An antibody Fv against a bacterial lactoylglutathione lyase, mutant by mutant

Our target is a bacterial lactoylglutathione lyase, also called glyoxalase I, an enzyme that helps cells dispose of toxic methylglyoxal. The sequence we work with may be one domain of it.

Target sequence: MKFGYTIIYVPDVQKAISFYESAFGLKLRFLHDSNQYGELETGATALAFASEDMHTINGIEATLNRPSNKAAGIEIALVTEDVVTAHAHAVASGATEITKPDQKPWGQTVSYVRDLNGVLVEICSPIE

The site is a strand-rich surface with loops beside it. Y5, I7, F30 and Y37 offer greasy and aromatic surface, with A50 and M54 on a nearby helix. Around them sit charges: K2, K27 and R29 are positive, E21, E39 and E41 negative. H32 and D33 lie on a loop.

The binder is an antibody Fv, with a heavy chain (HC) and a light chain (LC), each numbered sequentially from its own first residue.

Starting binder, HC then LC: VH: DVQLQESGPSLVKPSQTLSLTCSVTGDSITSDHWSWIRKFPGNRLEYMGYVIKFGLKGYNPSLKSRISITRDTSKNQYYLDLNSVTTEDTATYYCANFDLEYWGQGTLVTVSA VL: DIVLTQSPATLSVTPGNSVSLSCRASQSIGDHLHWYQQKSHESPRLLIKYADELESGIPSRFSGSGSGTDFTLSINSVETEDFGMYFCQQSLQDLLTFGGGTKLEIK

Nothing here has been tested at the bench: the structures and the effects on binding are all model predictions. Each mutant is built on the best design so far, which I call the parent.

1. We begin in the light chain, with LC E55M in CDR2 and LC D94N in CDR3. In the parent, E55 has no steady contact with the target, and D94 only grazes target L31 and D33. Here is the parent carrying E55M/D94N, which is predicted to outperform it in binding the target. M55 still touches nothing, while the N94 side chain hydrogen-bonds to the backbone of L31. Probably the neutral amide sits more easily than an acid beside D33, though the pair was only tested together. This mutant becomes the parent.

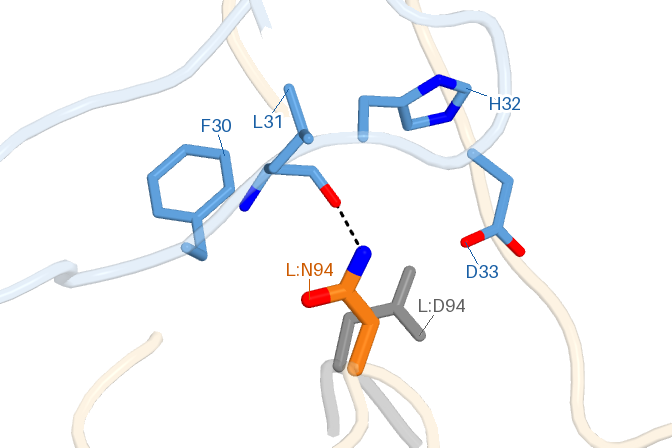
LC D94N near target residues F30, L31, H32 and D33, with the old side chain in gray, the new one in orange and the target in blue. The close-ups each come from a single predicted structure, whose polar contacts are dashed; the description keeps to bonds found in a majority of the models.

2. Next come HC D27Q in CDR1 and LC Y50E in CDR2. D27 forms a salt bridge with target K2; LC Y50 lies against K27 and E41 and hydrogen-bonds to E41. Relative to the parent, D27Q/Y50E is not predicted to alter the association noticeably. Both new residues lose steady contact with the target. Perhaps these edge contacts contribute little, or one mutation offsets the other. The parent stays.

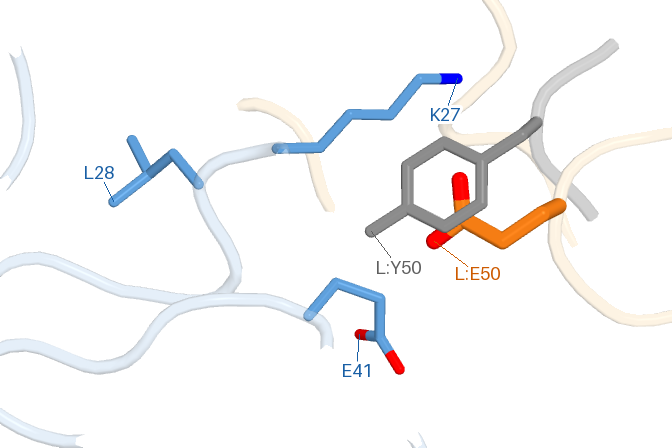
LC Y50E near target residues K27, L28 and E41.

3. Four heavy-chain mutations now: D27N, T30Y and D32E in CDR1, and I52T in CDR2. D27 pairs with K2, T30 brushes Y5, D32 makes a salt bridge with R29, and I52 rests on F30 and H32. Once D27N/T30Y/D32E/I52T is made, the interaction with the target is predicted to be undermined. The model doesn't place this mutant reliably, so its new contacts can't be read. One plausible factor is that threonine, being more polar, suits the greasy face of F30 less well than isoleucine. The parent stays.

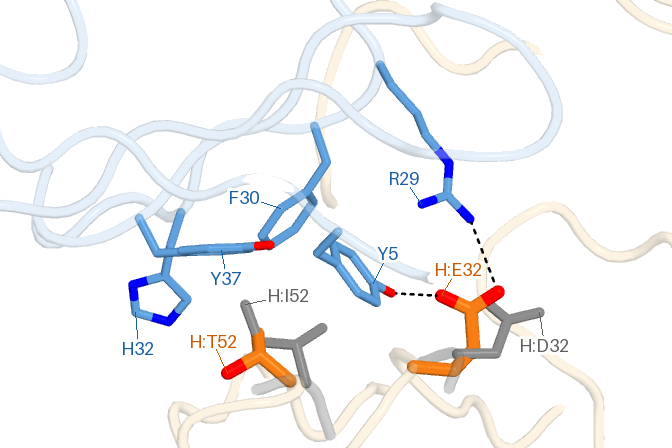
HC I52T and D32E near target residues Y5, R29, F30, H32 and Y37.

4. This mutant carries HC Y50R, F54G and L56F in CDR2, and HC D99A in CDR3. Y50 and L56 both pack against H32, F54 covers Y37 and M54, and D99 has a salt bridge with R29 while sitting near the like-charged E41. Here is the parent carrying Y50R/F54G/L56F/D99A, which is predicted to fall far short of it in binding the target. Again the pose is too uncertain to interpret. F54G removes a whole aromatic side chain and D99A a charge, and either loss could hurt. We keep the parent.

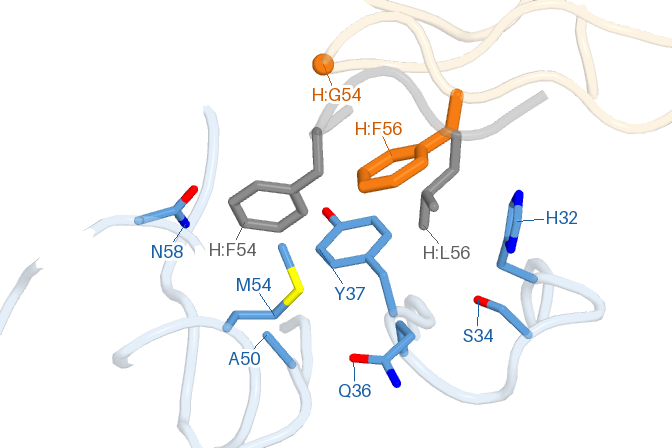
HC L56F and F54G near target residues H32, S34, Q36, Y37, A50, M54 and N58.

5. Here we have HC S31R in CDR1, HC L56I and K57L in CDR2, and LC N94R in CDR3. S31 and K57 use their backbones to hydrogen-bond to Y5 and H32 respectively; L56 packs on H32, and the N94 side chain bonds to the backbone of L31. Relative to the parent, S31R/L56I/K57L/N94R is predicted to weaken the association greatly. With no dependable pose, the contacts don't tell us which mutation is responsible. The parent is unchanged.

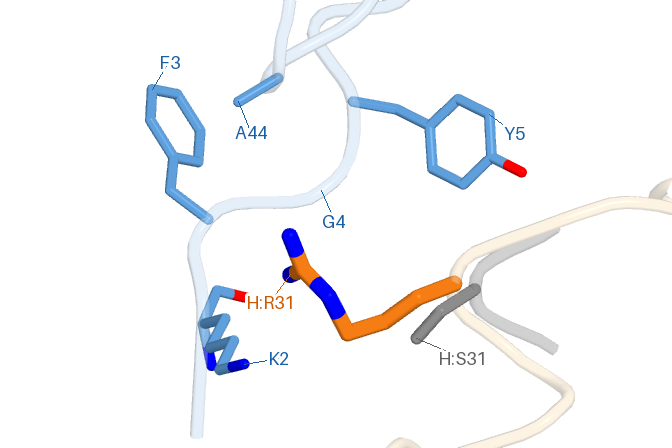
HC S31R near target residues K2, F3, G4, Y5 and A44.

6. Two heavy-chain mutations: L56I in CDR2 and F98V in CDR3. L56 packs on H32, and F98 on F30. Once L56I/F98V is made, the interaction with the target is predicted to be undermined. Yet I56 still meets H32 and V98 still meets F30. Elsewhere, HC I52 trades H32 for Y37, HC K53 leaves Y37, and LC Y50 loses its hydrogen bond to E41, while HC D99 packs on R29 and LC H32 bonds to E21. This mixed picture doesn't settle the cause. The parent stays.

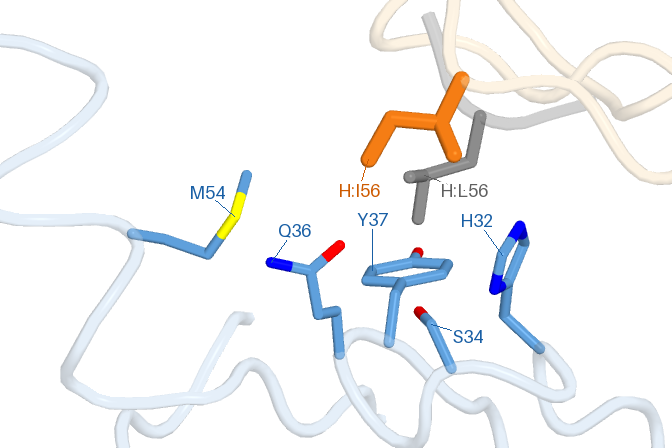
HC L56I near target residues H32, S34, Q36, Y37 and M54.

7. Now four mutations in the first CDRs: HC D27G, T30Y and S31A, with LC D31S. HC D27 pairs with K2, T30 brushes Y5, S31 bonds to Y5 through its backbone, and LC D31 has a salt bridge with K27. Here is the parent carrying D27G/T30Y/S31A/D31S, which is predicted to match it in binding the target. Both salt bridges go, and LC Y50 leaves K27. The backbone bond to Y5 passes from residue 31 to Y30, which may help to balance the losses. The parent stays.

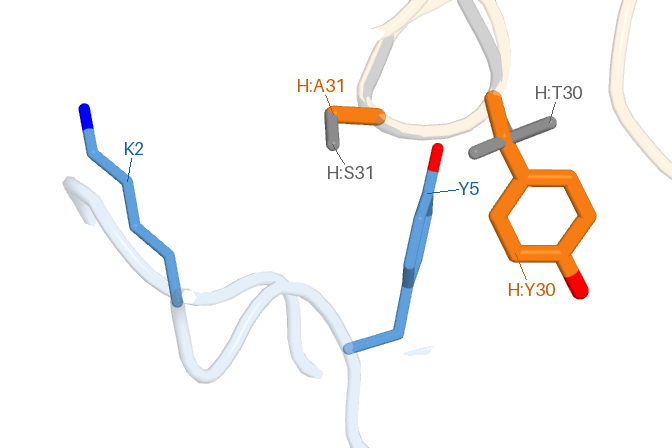
HC S31A and T30Y near target residues K2 and Y5.

8. This one pairs HC Y50P in CDR2 with HC D99G in CDR3. Y50 packs on H32, and D99 holds R29 by a salt bridge, with E41 close by. Relative to the parent, Y50P/D99G is predicted to weaken the association. Neither new residue keeps a steady contact with the target. The likely reason is that proline has no aromatic ring to offer H32 and glycine no charge to offer R29. We can't say which counts more, and the parent stays.

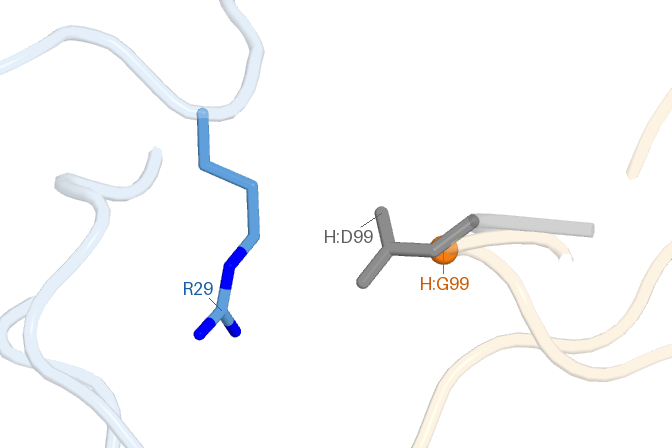
HC D99G near target residue R29.

9. HC S31R, K57D and F98W go in together with LC N94H. S31 and K57 make backbone hydrogen bonds to Y5 and H32, F98 packs on F30, and the N94 side chain bonds to the backbone of L31. Once S31R/K57D/F98W/N94H is made, the interaction with the target is predicted to be severely undermined. The mutant has no trustworthy pose, so the blame can't be assigned. The parent stays.

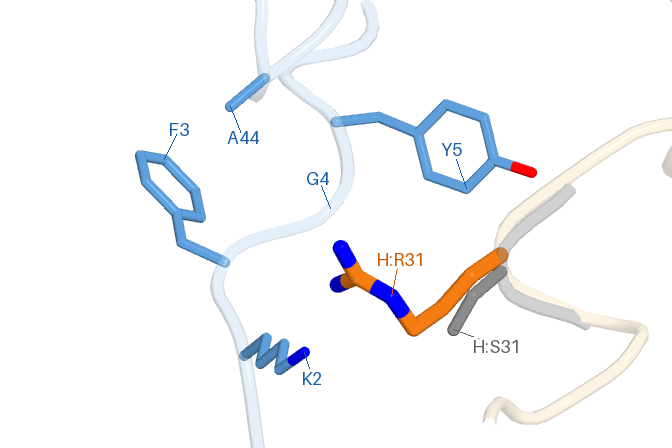
HC S31R, in a second combination, near target residues K2, F3, G4, Y5 and A44.

10. Two small heavy-chain mutations: T30S in CDR1 and G55D in CDR2. T30 only brushes Y5, and G55 has no steady contact. Here is the parent carrying T30S/G55D, which is predicted to outperform it in binding the target. S30 brushes Y5 just as threonine did, D55 touches nothing, and LC Y50 even stops packing on E41. The contacts don't explain the gain. This mutant becomes the parent.

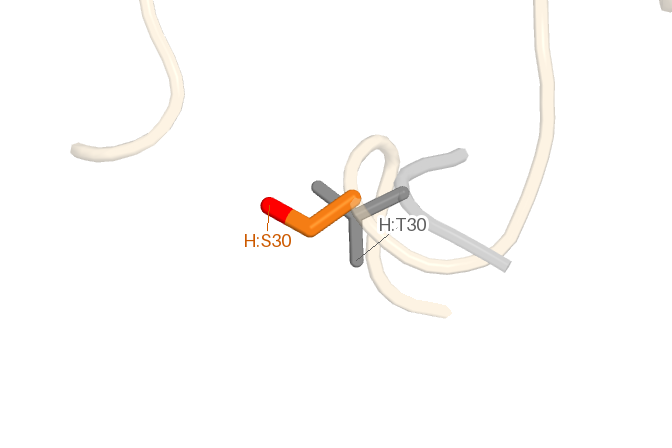
HC T30S, with no target residue close enough to be drawn.

11. On the new parent we place HC H33Y in CDR1 with F54L, L56V and G58S in CDR2. H33 packs on Y5 and F30 and hydrogen-bonds to E39; F54 sits among Y9, Y37, A50 and M54; L56 packs on H32, which G58 grazes. Relative to the parent, H33Y/F54L/L56V/G58S is predicted to weaken the association greatly. The pose is unreliable, but leucine is smaller than phenylalanine and lacks its ring, so F54L may well contribute. The parent stays.

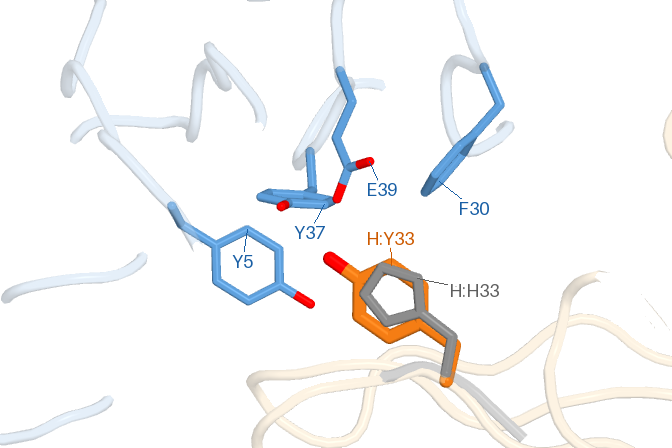
HC H33Y, laid onto the earlier design's pose, near target residues Y5, F30, Y37 and E39.

12. Here HC Y50F in CDR2 joins three light-chain mutations: G30R and D31S in CDR1, and L95N in CDR3. HC Y50 packs on H32; the three light-chain residues have no steady contact in this parent. Once Y50F/G30R/D31S/L95N is made, the interaction with the target is predicted to be strengthened. F50 keeps H32, S31 grazes K27, and N95 touches nothing. R30 gains a salt bridge with E21, a natural match of opposite charges that probably helps. Nearby, LC H32 bonds to the backbone of L28, LC E53 pairs with K27, and LC Y50 packs on E41 again. The credit is shared, and this mutant becomes the parent.

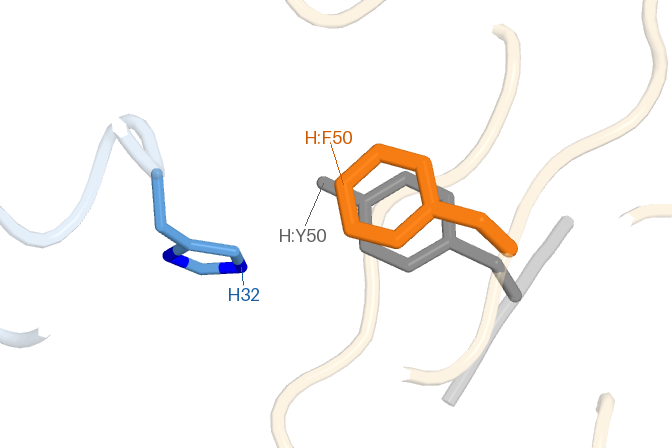
HC Y50F near target residue H32.

13. Next, HC D32G, F50L and F54L are combined with LC Y50F. D32 has its salt bridge with R29, HC F50 packs on H32, F54 covers Y37, A50, M54 and N58, and LC Y50 packs on K27 and E41, with a hydrogen bond to E41. Here is the parent carrying D32G/F50L/F54L/Y50F, which is predicted to fall far short of it in binding the target. G32 loses R29, L50 shifts from H32 to F30, L54 keeps only Y37 and M54, and LC F50 loses its hydrogen bond. The lost charge and the smaller side chains probably add up. The parent stays.

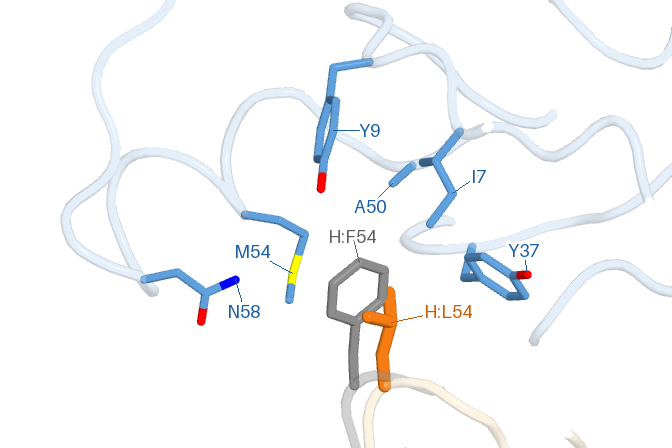
HC F54L near target residues I7, Y9, Y37, A50, M54 and N58.

14. Now HC I52V and G58A in CDR2, with LC Q93T and L96H in CDR3. I52 packs on F30 and H32, G58 grazes H32, and the two light-chain residues touch nothing steadily. Relative to the parent, I52V/G58A/Q93T/L96H is predicted to strengthen the association. V52 keeps F30 but gives up H32, A58 grazes as before, and HC F98 now also packs on R29. Valine is still greasy, which suits F30, but the contacts don't show where the gain comes from. This mutant becomes the parent.

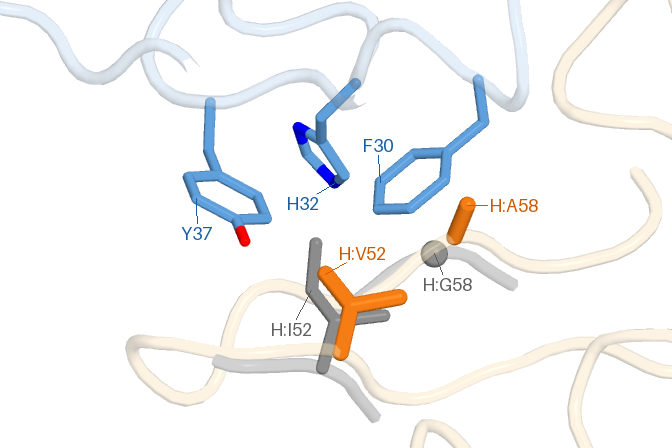
HC I52V and G58A near target residues F30, H32 and Y37.

15. Last, HC H33Y returns, this time with LC N94D. H33 packs on Y5, F30 and E39 and hydrogen-bonds to E39; LC N94 packs on H32 and D33 and bonds to the backbones of L31 and D33. Once H33Y/N94D is made, the interaction with the target is predicted to be severely undermined. Y33 keeps those contacts and adds a hydrogen bond to Y5, so its contacts explain nothing. D94 loses L31 and puts a negative charge close to D33, a likely source of repulsion. HC F50 also lets go of H32. The parent stays.

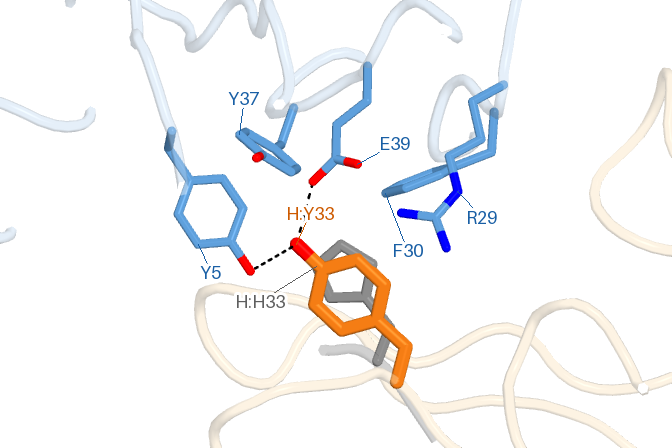
HC H33Y near target residues Y5, R29, F30, Y37 and E39.

So the best design overall is the mutant from paragraph 14. It is predicted to bind far better than the starting binder, with a confidently modelled interface.

Final binder, HC then LC: VH: DVQLQESGPSLVKPSQTLSLTCSVTGDSISSDHWSWIRKFPGNRLEYMGFVVKFDLKAYNPSLKSRISITRDTSKNQYYLDLNSVTTEDTATYYCANFDLEYWGQGTLVTVSA VL: DIVLTQSPATLSVTPGNSVSLSCRASQSIRSHLHWYQQKSHESPRLLIKYADELMSGIPSRFSGSGSGTDFTLSINSVETEDFGMYFCQQSLTNNHTFGGGTKLEIK

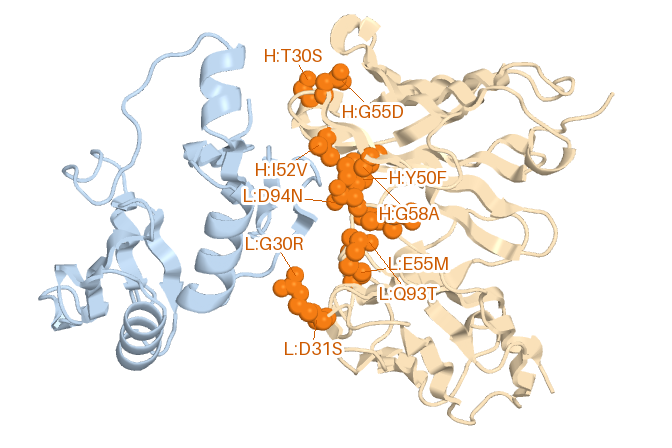
The whole final complex, with the target in pale blue, the binder in pale orange and the side chains that differ from the start as orange spheres.

What does this target want from a binder? The predictions favor a heavy-chain core that is aromatic and greasy. F54 fills the patch around Y37, A50, M54 and N58, and glycine or leucine there appears only in mutants that lose badly. Position 50 favors an aromatic ring against H32: tyrosine and phenylalanine serve, while arginine, proline and leucine all sit in losing sets. Position 52 favors a greasy side chain against F30, and L56 and F98 are best left alone.

Around that core, charges should match. D32 and D99 both answer R29, and every set that changes either one loses, even where D32 becomes glutamate. H33 is worth keeping too, since both sets with tyrosine there fail badly. On the light chain, asparagine at 94 suits the loop at L31 and D33, and arginine at 30 can reach E21.

The predictions advise against an acid beside D33 and against arginine at HC position 31, though the latter was always tested alongside changes at K57 and LC N94. HC D27 and LC Y50 look more forgiving, as each can lose its contacts in a set that holds level. Since every mutant combined several mutations, these remain leanings to test one at a time.